Client: The target is a DUF5994 family protein from Nocardioides, possibly a single domain of it: MVTRDPAARLALARTVGRADVHGAWWPRGRVLEREVVGLFLAWPPEEGLICRVDYWPPDWTDAPVAVAVPGRRGPLRLGHLSARHPHRVVLRLLDGQRRLLSLVPSTAPLAVGVRRLDAIRRPPPDPHAPRRMDR

The starting nanobody, numbered sequentially along its chain, is: QVQLVESGGGLVQPRGSLRLSCAASGFTFDIYAISWYRQAPGKEREMVSTINIFHGYTNYSDSVKGRFTISRDNAKNTVYLHMNSLKPEDTAVYYCNAWTRDERPWGQGTQVTVSS

Modelled complex:
């Protein structure tokens, strides 16, 4: 099985402390129960494990409180954000840290979605760190 | 539409080995993850192992860690479960299950029997 260009459409900022927004997510639809599984699985393992997802209900056509995900003994828990956080998703990681994602509307035109994800993209690696350049 | 077919089950002696295969067909580019589950008679179906197609990372239940390995062959659209050090309590029907955006198809299962 081969997945090219992961279907989750997720971009993460490299420098977490510089902005309140840690990434952007551009789901393919507005049914969160369907879309959150892809987010969970596409989430980079080095960023930590997602244990809870909080969302703003008007962004979505459903209102899940728990969603089954692969490789997990219990369901992924979901909660609500207040009206003060429109168009956001907050991830809680297993270590207690939180990550804020801006939500690109699923209906956004391709050029807009790509631009929103590119604006968040990871910074280049530290030039003083050892690295391989075999890409 | 994704279809899954398991194979490789059979009768094996304790401490033996088997390799199960889960061959996927149809819209295989839609698959996020493949899991192996098992169900012994009179018991609930339980997760055995999962492979994340995005990153290749794997998870195992505690009962199989160190004995079972999940792997994939992307060219063949196939996921394997390599089972070593088999025990009688591993006796079950093994199912593969795909996680996609729209559906969670199951294979028909393959029987693994570890003689006592």
């Amino acid at each position: 099985m081969v997945t090219r260009d992961p279907a989750a459409r997720l971009a993460l900022a490299r420098t977490v402390g510089r902005a309140d927004v840690h990434g952007a997510w551009w789901p393919r639809g507005r049914v969160l129960e369907r879309e959150v599984v892809g987010l969970f699985l596409a989430w980079p393992p080095e960023e930590g494990l997602i244990c809870r997802v909080d969302y703003w209900p008007p962004d979505w056509t459903d209102a899940p409180v728990a969603v089954a995900v692969p490789g997990r003994r219990g369901p992924l828990r979901l909660g609500h954000l207040s009206a003060r956080h429109p168009h956001r998703v907050v991830l809680r990681l297993l270590d207690g840290q939180r990550r804020l994602l801006s939500l690109v509307p699923s209906t956004a035109p391709l050029a807009v979605g790509v631009r929103r994800l590119d604006a968040i993209r990871r910074p280049p690696p530290d030039p003083h760190a050892p690295r391989r350049m075999d890409r | 539409q994704v279809q899954l077919v398991e194979s490789g089950g059979g009768l094996v002696q304790p401490r033996g080995s088997l390799r199960l295969s889960c061959a996927a067909s149809g819209f295989t580019f839609d698959i996020y993850a493949i899991s192996w589950y098992r169900q012994a008679p009179g018991k609930e179906r339980e997760m055995v192992s999962t492979i994340n197609i995005f990153h290749g990372y794997t998870n195992y239940s505690d009962s199989v860690k160190g004995r079972f390995t999940i792997s994939r062959d992307n060219a063949k659209n196939t996921v394997y479960l390599h089972m070593n050090s088999l025990k009688p309590e591993d006796t079950a029907v093994y199912y593969c299950n795909a996680w996609t955006r729209d559906e969670r198809p199951w294979g028909q299962g393959t029987q693994v029997t570890v003689s006592s």

Consultant: All structures and binding effects here come from computation, not measurement.

Client: My claim for the first step is that Y32S makes a better binder than the starting design. Agree or disagree?

Consultant: Disagree; it is predicted to bind far worse. The binder's Y32, in CDR1, rests against target G38 and L41. With serine, no reliable complex emerges, which suggests that a small hydroxyl side chain cannot replace the ring's broad packing surface.

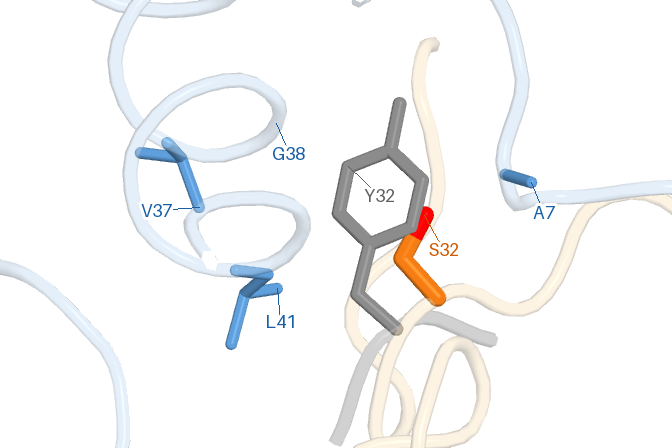
Y32S near target V37, G38 and L41, with the old side chain gray, the new one orange and target residues blue. These views use one predicted model apiece and draw its polar contacts as dashes; some don't hold up in repeat predictions, and the text doesn't count them.

Client: Should I prioritize Y32H when choosing which binders to make?

Consultant: No, deprioritize it; predicted binding falls. Histidine touches target A7 in place of G38 and L41. Binder F54 also loses target L41 and A42, although binder N59 gains a hydrogen bond to target G71's backbone. The smaller, more polar ring probably covers this nonpolar patch less well.

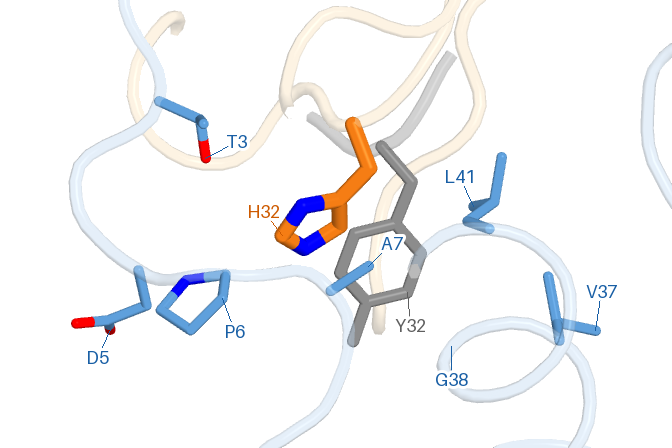
Y32H with target A7, G38 and L41.

Client: Suppose someone swaps in R101D. Is that an upgrade for binding?

Consultant: No, a large predicted downgrade. The binder's R101, in CDR3, lies against target R28 and forms a salt bridge with target E35. The aspartate variant has no dependable docking position. Reversing the charge would remove that bridge and could repel E35.

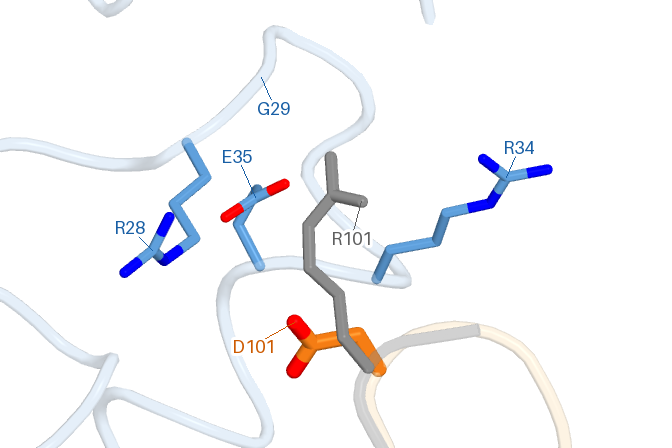
R101D, laid onto the earlier design's pose, with target R28, R34 and E35.

Client: Does H55Y represent an improvement in binding?

Consultant: No, the prediction is a severe regression. The binder's H55, in CDR2, hydrogen-bonds to the backbone of target A42 and W43 and nestles against A42, P44 and P45. Tyrosine leaves the complex uncertain. It may be too long for this spot, and it lacks histidine's ring nitrogens for those bonds.

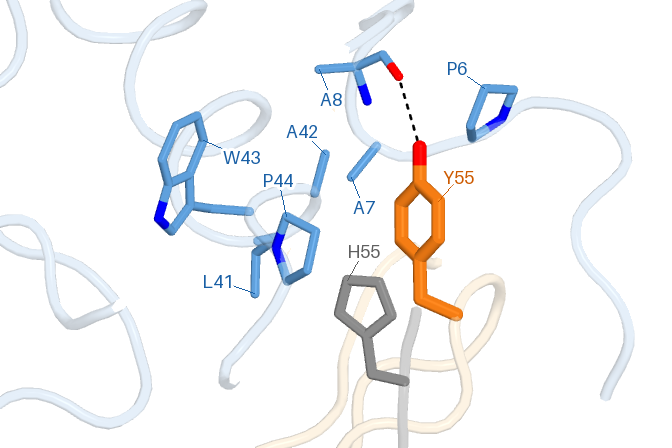
H55Y with target A42, W43 and P44.

Client: Might Y32D be expected to bind more poorly?

Consultant: Yes, much poorer binding is expected. The ring that covers target G38 and L41 is gone, and no convincing arrangement replaces it. A short, charged side chain is costly to bury beside leucine, which may compound the lost packing.

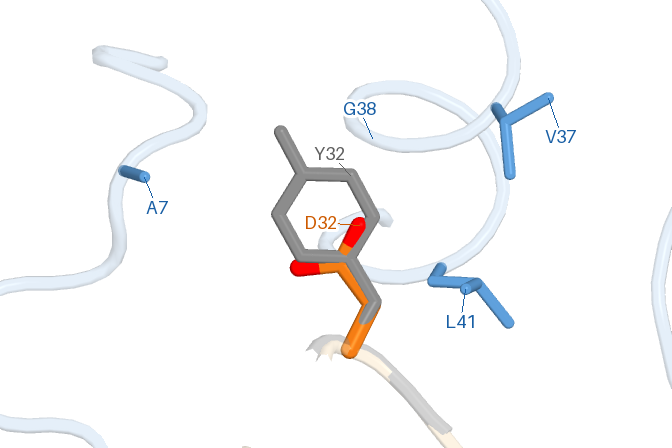
Y32D, laid onto the earlier design's pose, with target V37, G38 and L41.

Client: Does the nanobody bind better with Y32T?

Consultant: No, far worse in the prediction, again without a trustworthy complex. Threonine has a methyl group that serine lacks, but apparently still too little reach to cover target G38 and L41. Keeping a hydroxyl does not seem to make up for losing the ring.

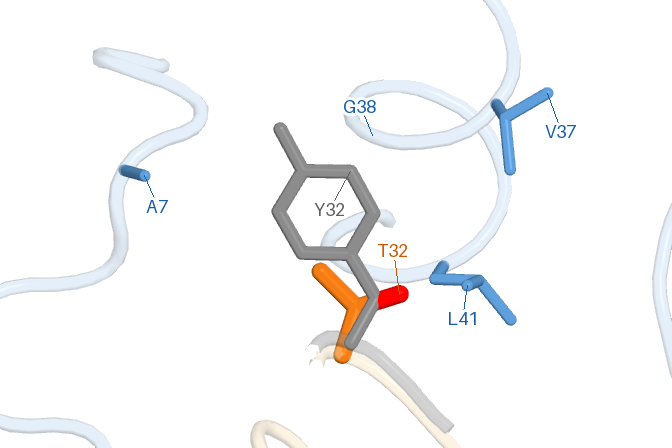
Y32T, laid onto the earlier design's pose, with target V37, G38 and L41.

Client: I claim that F29W beats the best design so far. Do you agree?

Consultant: Agree, it is predicted to bind better. In CDR1, phenylalanine only grazes target V2 and T3, and tryptophan only grazes T3 and P6. Binder H55 trades its contacts with target A42 for a hydrogen bond to L41's backbone, and binder F54 leaves target T3. These shifts don't clearly explain the gain, though the larger ring may reshape the loop. F29W is carried forward.

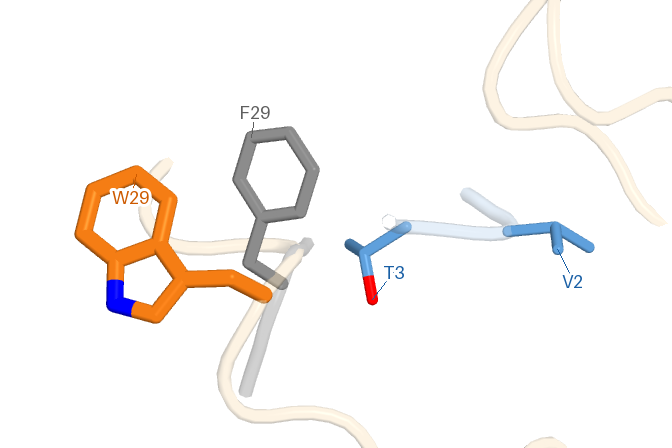
F29W with target V2 and T3.

Client: On that background, should F54Q be a priority?

Consultant: Yes, prioritize it; predicted binding rises. The binder's F54, in CDR2, sits against target P6, A8, L41 and A42. Glutamine keeps P6 and hydrogen-bonds to A7's backbone, which phenylalanine's side chain cannot do.

CDR1 also engages the target's N-terminal loop: binder W29 pairs backbone to backbone with R4, binder I31's backbone bonds to T3, and binder Y32 touches T3. The new contacts seem to outweigh lost packing, including binder Y32's on target V37 and G38 and binder N52's on L41. The best design so far is now F29W+F54Q.

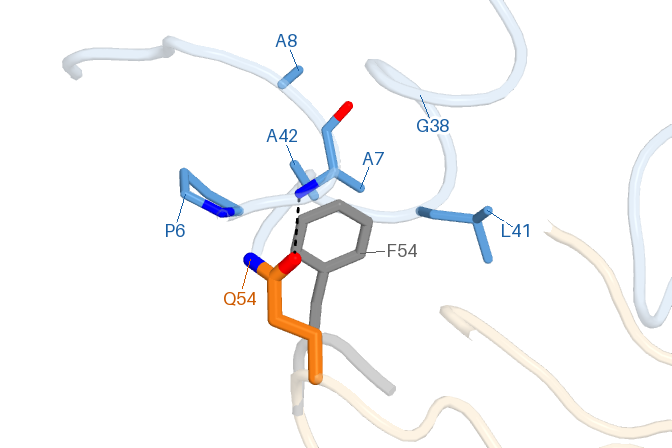
F54Q with target P6, A7, L41 and A42.

Client: Suppose the next step puts in Y32W. Would that be an upgrade?

Consultant: No, the prediction is more of a wash. Binder Y32 now contacts target T3, P6, A7 and L41. Tryptophan covers A7, G38 and L41, and binder A33 also picks up L41. Another large aromatic seems to give comparable packing. Tyrosine stays.

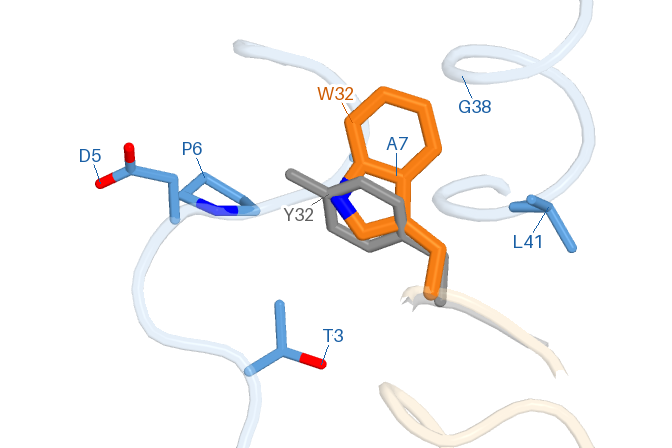
Y32W with target T3, P6, A7, G38 and L41.

Client: Is D30E an improvement in binding to the target?

Consultant: No, a large computed regression. The binder's D30, in CDR1, has no consistent target contact, whereas glutamate reaches target P6 and A7 and bonds to A7's backbone. Binder W29, Y32 and A33 also find new packing. But W29 loses its backbone bond and packing with target R4, and binder I31 its bond to T3. The longer side chain may pull CDR1 out of alignment, so added contacts need not help.

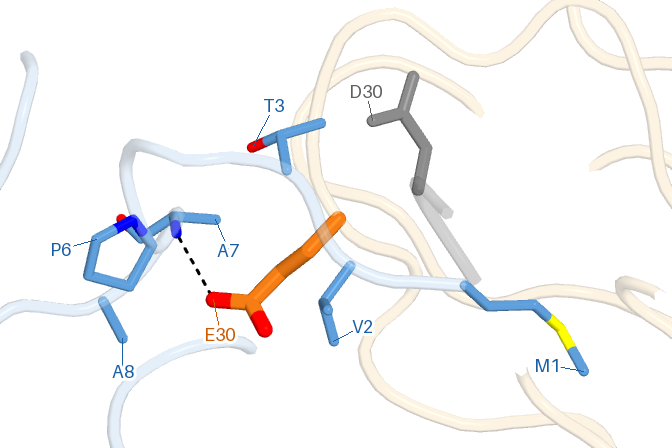
D30E with target T3, P6 and A7.

Client: Would you expect R104N to bind more poorly?

Consultant: Yes, far poorer binding is expected. The binder's R104, in CDR3, just brushes target V37, and asparagine makes no lasting contact. Farther away, binder H55 loses its hydrogen bond and packing with target A42. The local contacts don't explain so large a drop; an effect on loop shape or charge is possible.

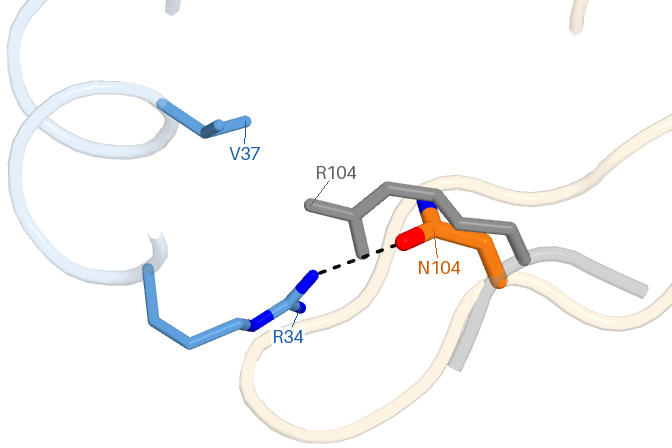
R104N with target R34 and V37.

Client: Does the binder do better with W29Y?

Consultant: No, predicted binding is worse. Binder W29 lies against target R4 and bonds to its backbone, while tyrosine moves to D5, A7 and R28. Binder I31 and Y32 lose target T3, and binder T50 loses a bond to G71's backbone, although binder I34 gains M1. As tryptophan also outperforms phenylalanine, its double ring may position CDR1 better than a single ring.

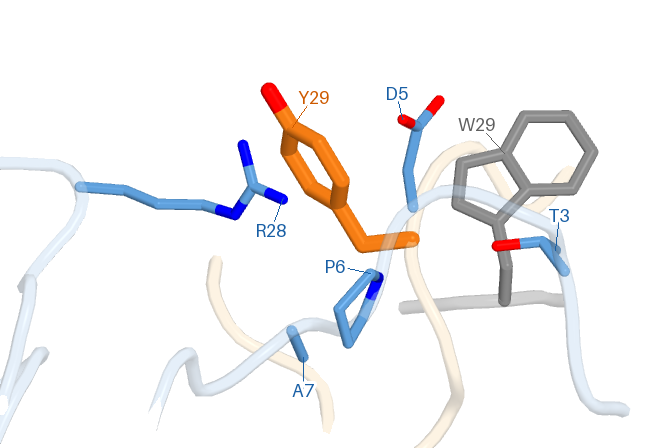
W29Y, with the old binder laid onto the new pose, near target D5, A7 and R28.

Client: I say Y32K is a better binder than the best design so far. Agree or disagree?

Consultant: Disagree; modelled binding is far worse. Of tyrosine's target partners T3, P6, A7 and L41, lysine keeps only L41. Binder I31's bond to target T3, binder Q54's packing on P6 and binder N77's bond to M1 also disappear. A long, flexible, charged chain apparently cannot stand in for a broad ring.

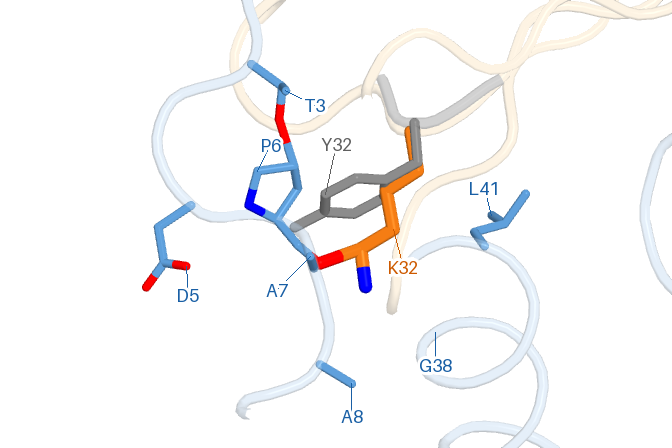
Y32K with target T3, P6, A7 and L41.

Client: Should R101Y go high on my list?

Consultant: No, move it down; predicted binding falls sharply. Binder R101 bridges to target E35 while lying against the like-charged R28. Tyrosine would remove that possible repulsion, yet gives no credible bound arrangement. Together with the aspartate result, this suggests that the positive charge facing E35 matters more.

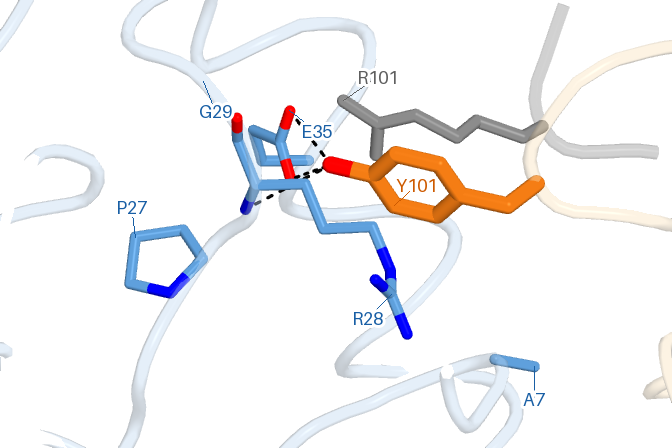
R101Y with target R28 and E35.

Client: What if someone swaps in I31T? Is that an upgrade?

Consultant: No, a steep downgrade is predicted. The binder's I31, in CDR1, packs against target M1 and bonds through its backbone to T3. Threonine merely skims R4. Binder W29 loses its bond to target R4, binder Y32 its contact with T3, and binder N74 its bond to M1, while binder A33 gains L41. The smaller, polar side chain probably holds methionine poorly, loosening the target's whole N-terminus.

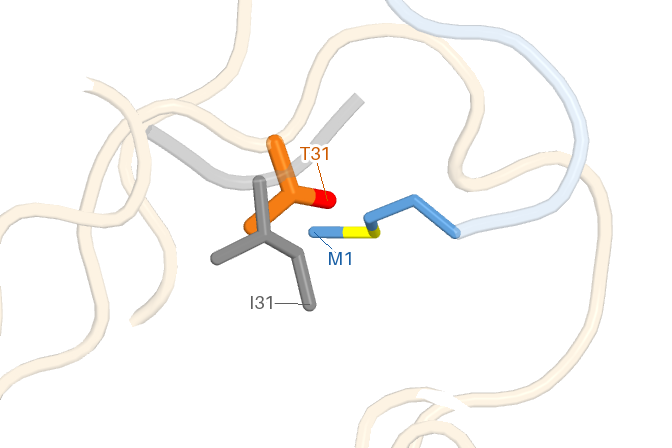
I31T with target M1.

Client: Does N59P represent an improvement?

Consultant: Yes, a predicted improvement, so it is kept. The binder's N59, in CDR2, hydrogen-bonds to target G71's backbone, whereas proline packs against that glycine. Binder Y57 gains target L49, while binder N77 loses its bond to M1. Proline may fit snugly against the glycine and stiffen this stretch, outweighing the lost bonds.

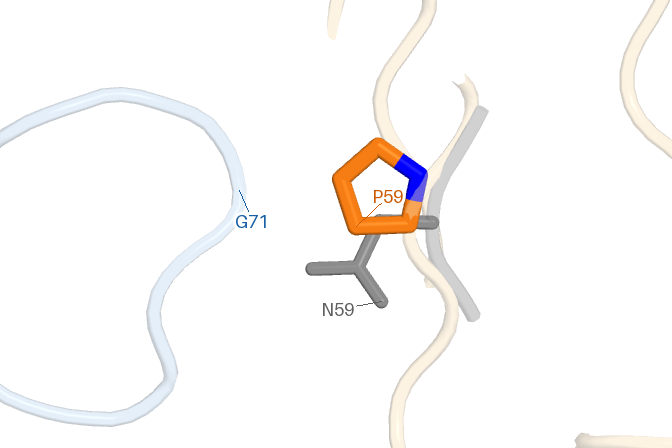
N59P with target G71.

Client: Which design comes out best overall?

Consultant: F29W+F54Q+N59P, which has a confidently modelled interface and is predicted to bind far better than the start. Its sequence is: QVQLVESGGGLVQPRGSLRLSCAASGFTWDIYAISWYRQAPGKEREMVSTINIQHGYTPYSDSVKGRFTISRDNAKNTVYLHMNSLKPEDTAVYYCNAWTRDERPWGQGTQVTVSS

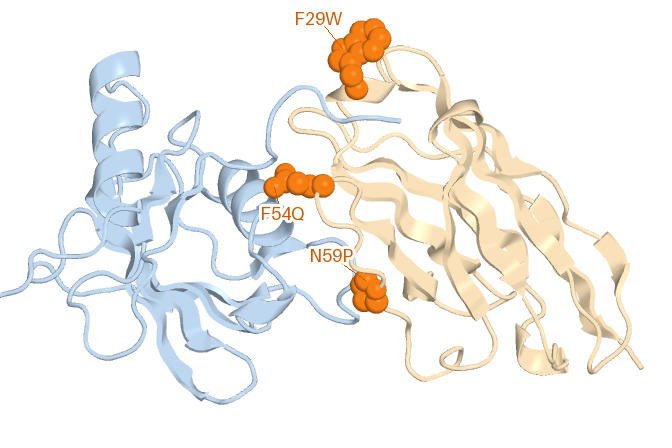
The final complex, with the target pale blue, the binder pale orange and side chains that differ from the start as orange spheres.

Client: So what does this target want from a binder?

Consultant: The predictions favor a firm hold on its N-terminal loop. Binder I31 supplies nonpolar packing on target M1, joined by I34, I53 and the framework's N74 and N77. Binder W29 lies against target R4, binder D30 forms a salt bridge with R4 in the final model, and binder Q54 offers an amide to A7's backbone. Binder position 32 needs a large aromatic, tyrosine or tryptophan.

Elsewhere, the models favor binder H55 against target A42 and P45, P59 against target G71, and R101 paired with target E35. Binder Y57 on target P45 and L49, W99 on V37 and A68 through P70, and D102 bridging to R34 also contribute contacts, though no step tests those positions.

The predictions argue against small or charged residues, or histidine, at binder position 32, single rings at 29, glutamate at 30, threonine at 31 and tyrosine at 55. They also favor keeping both R101 and R104, even though R104 makes so little contact with the target.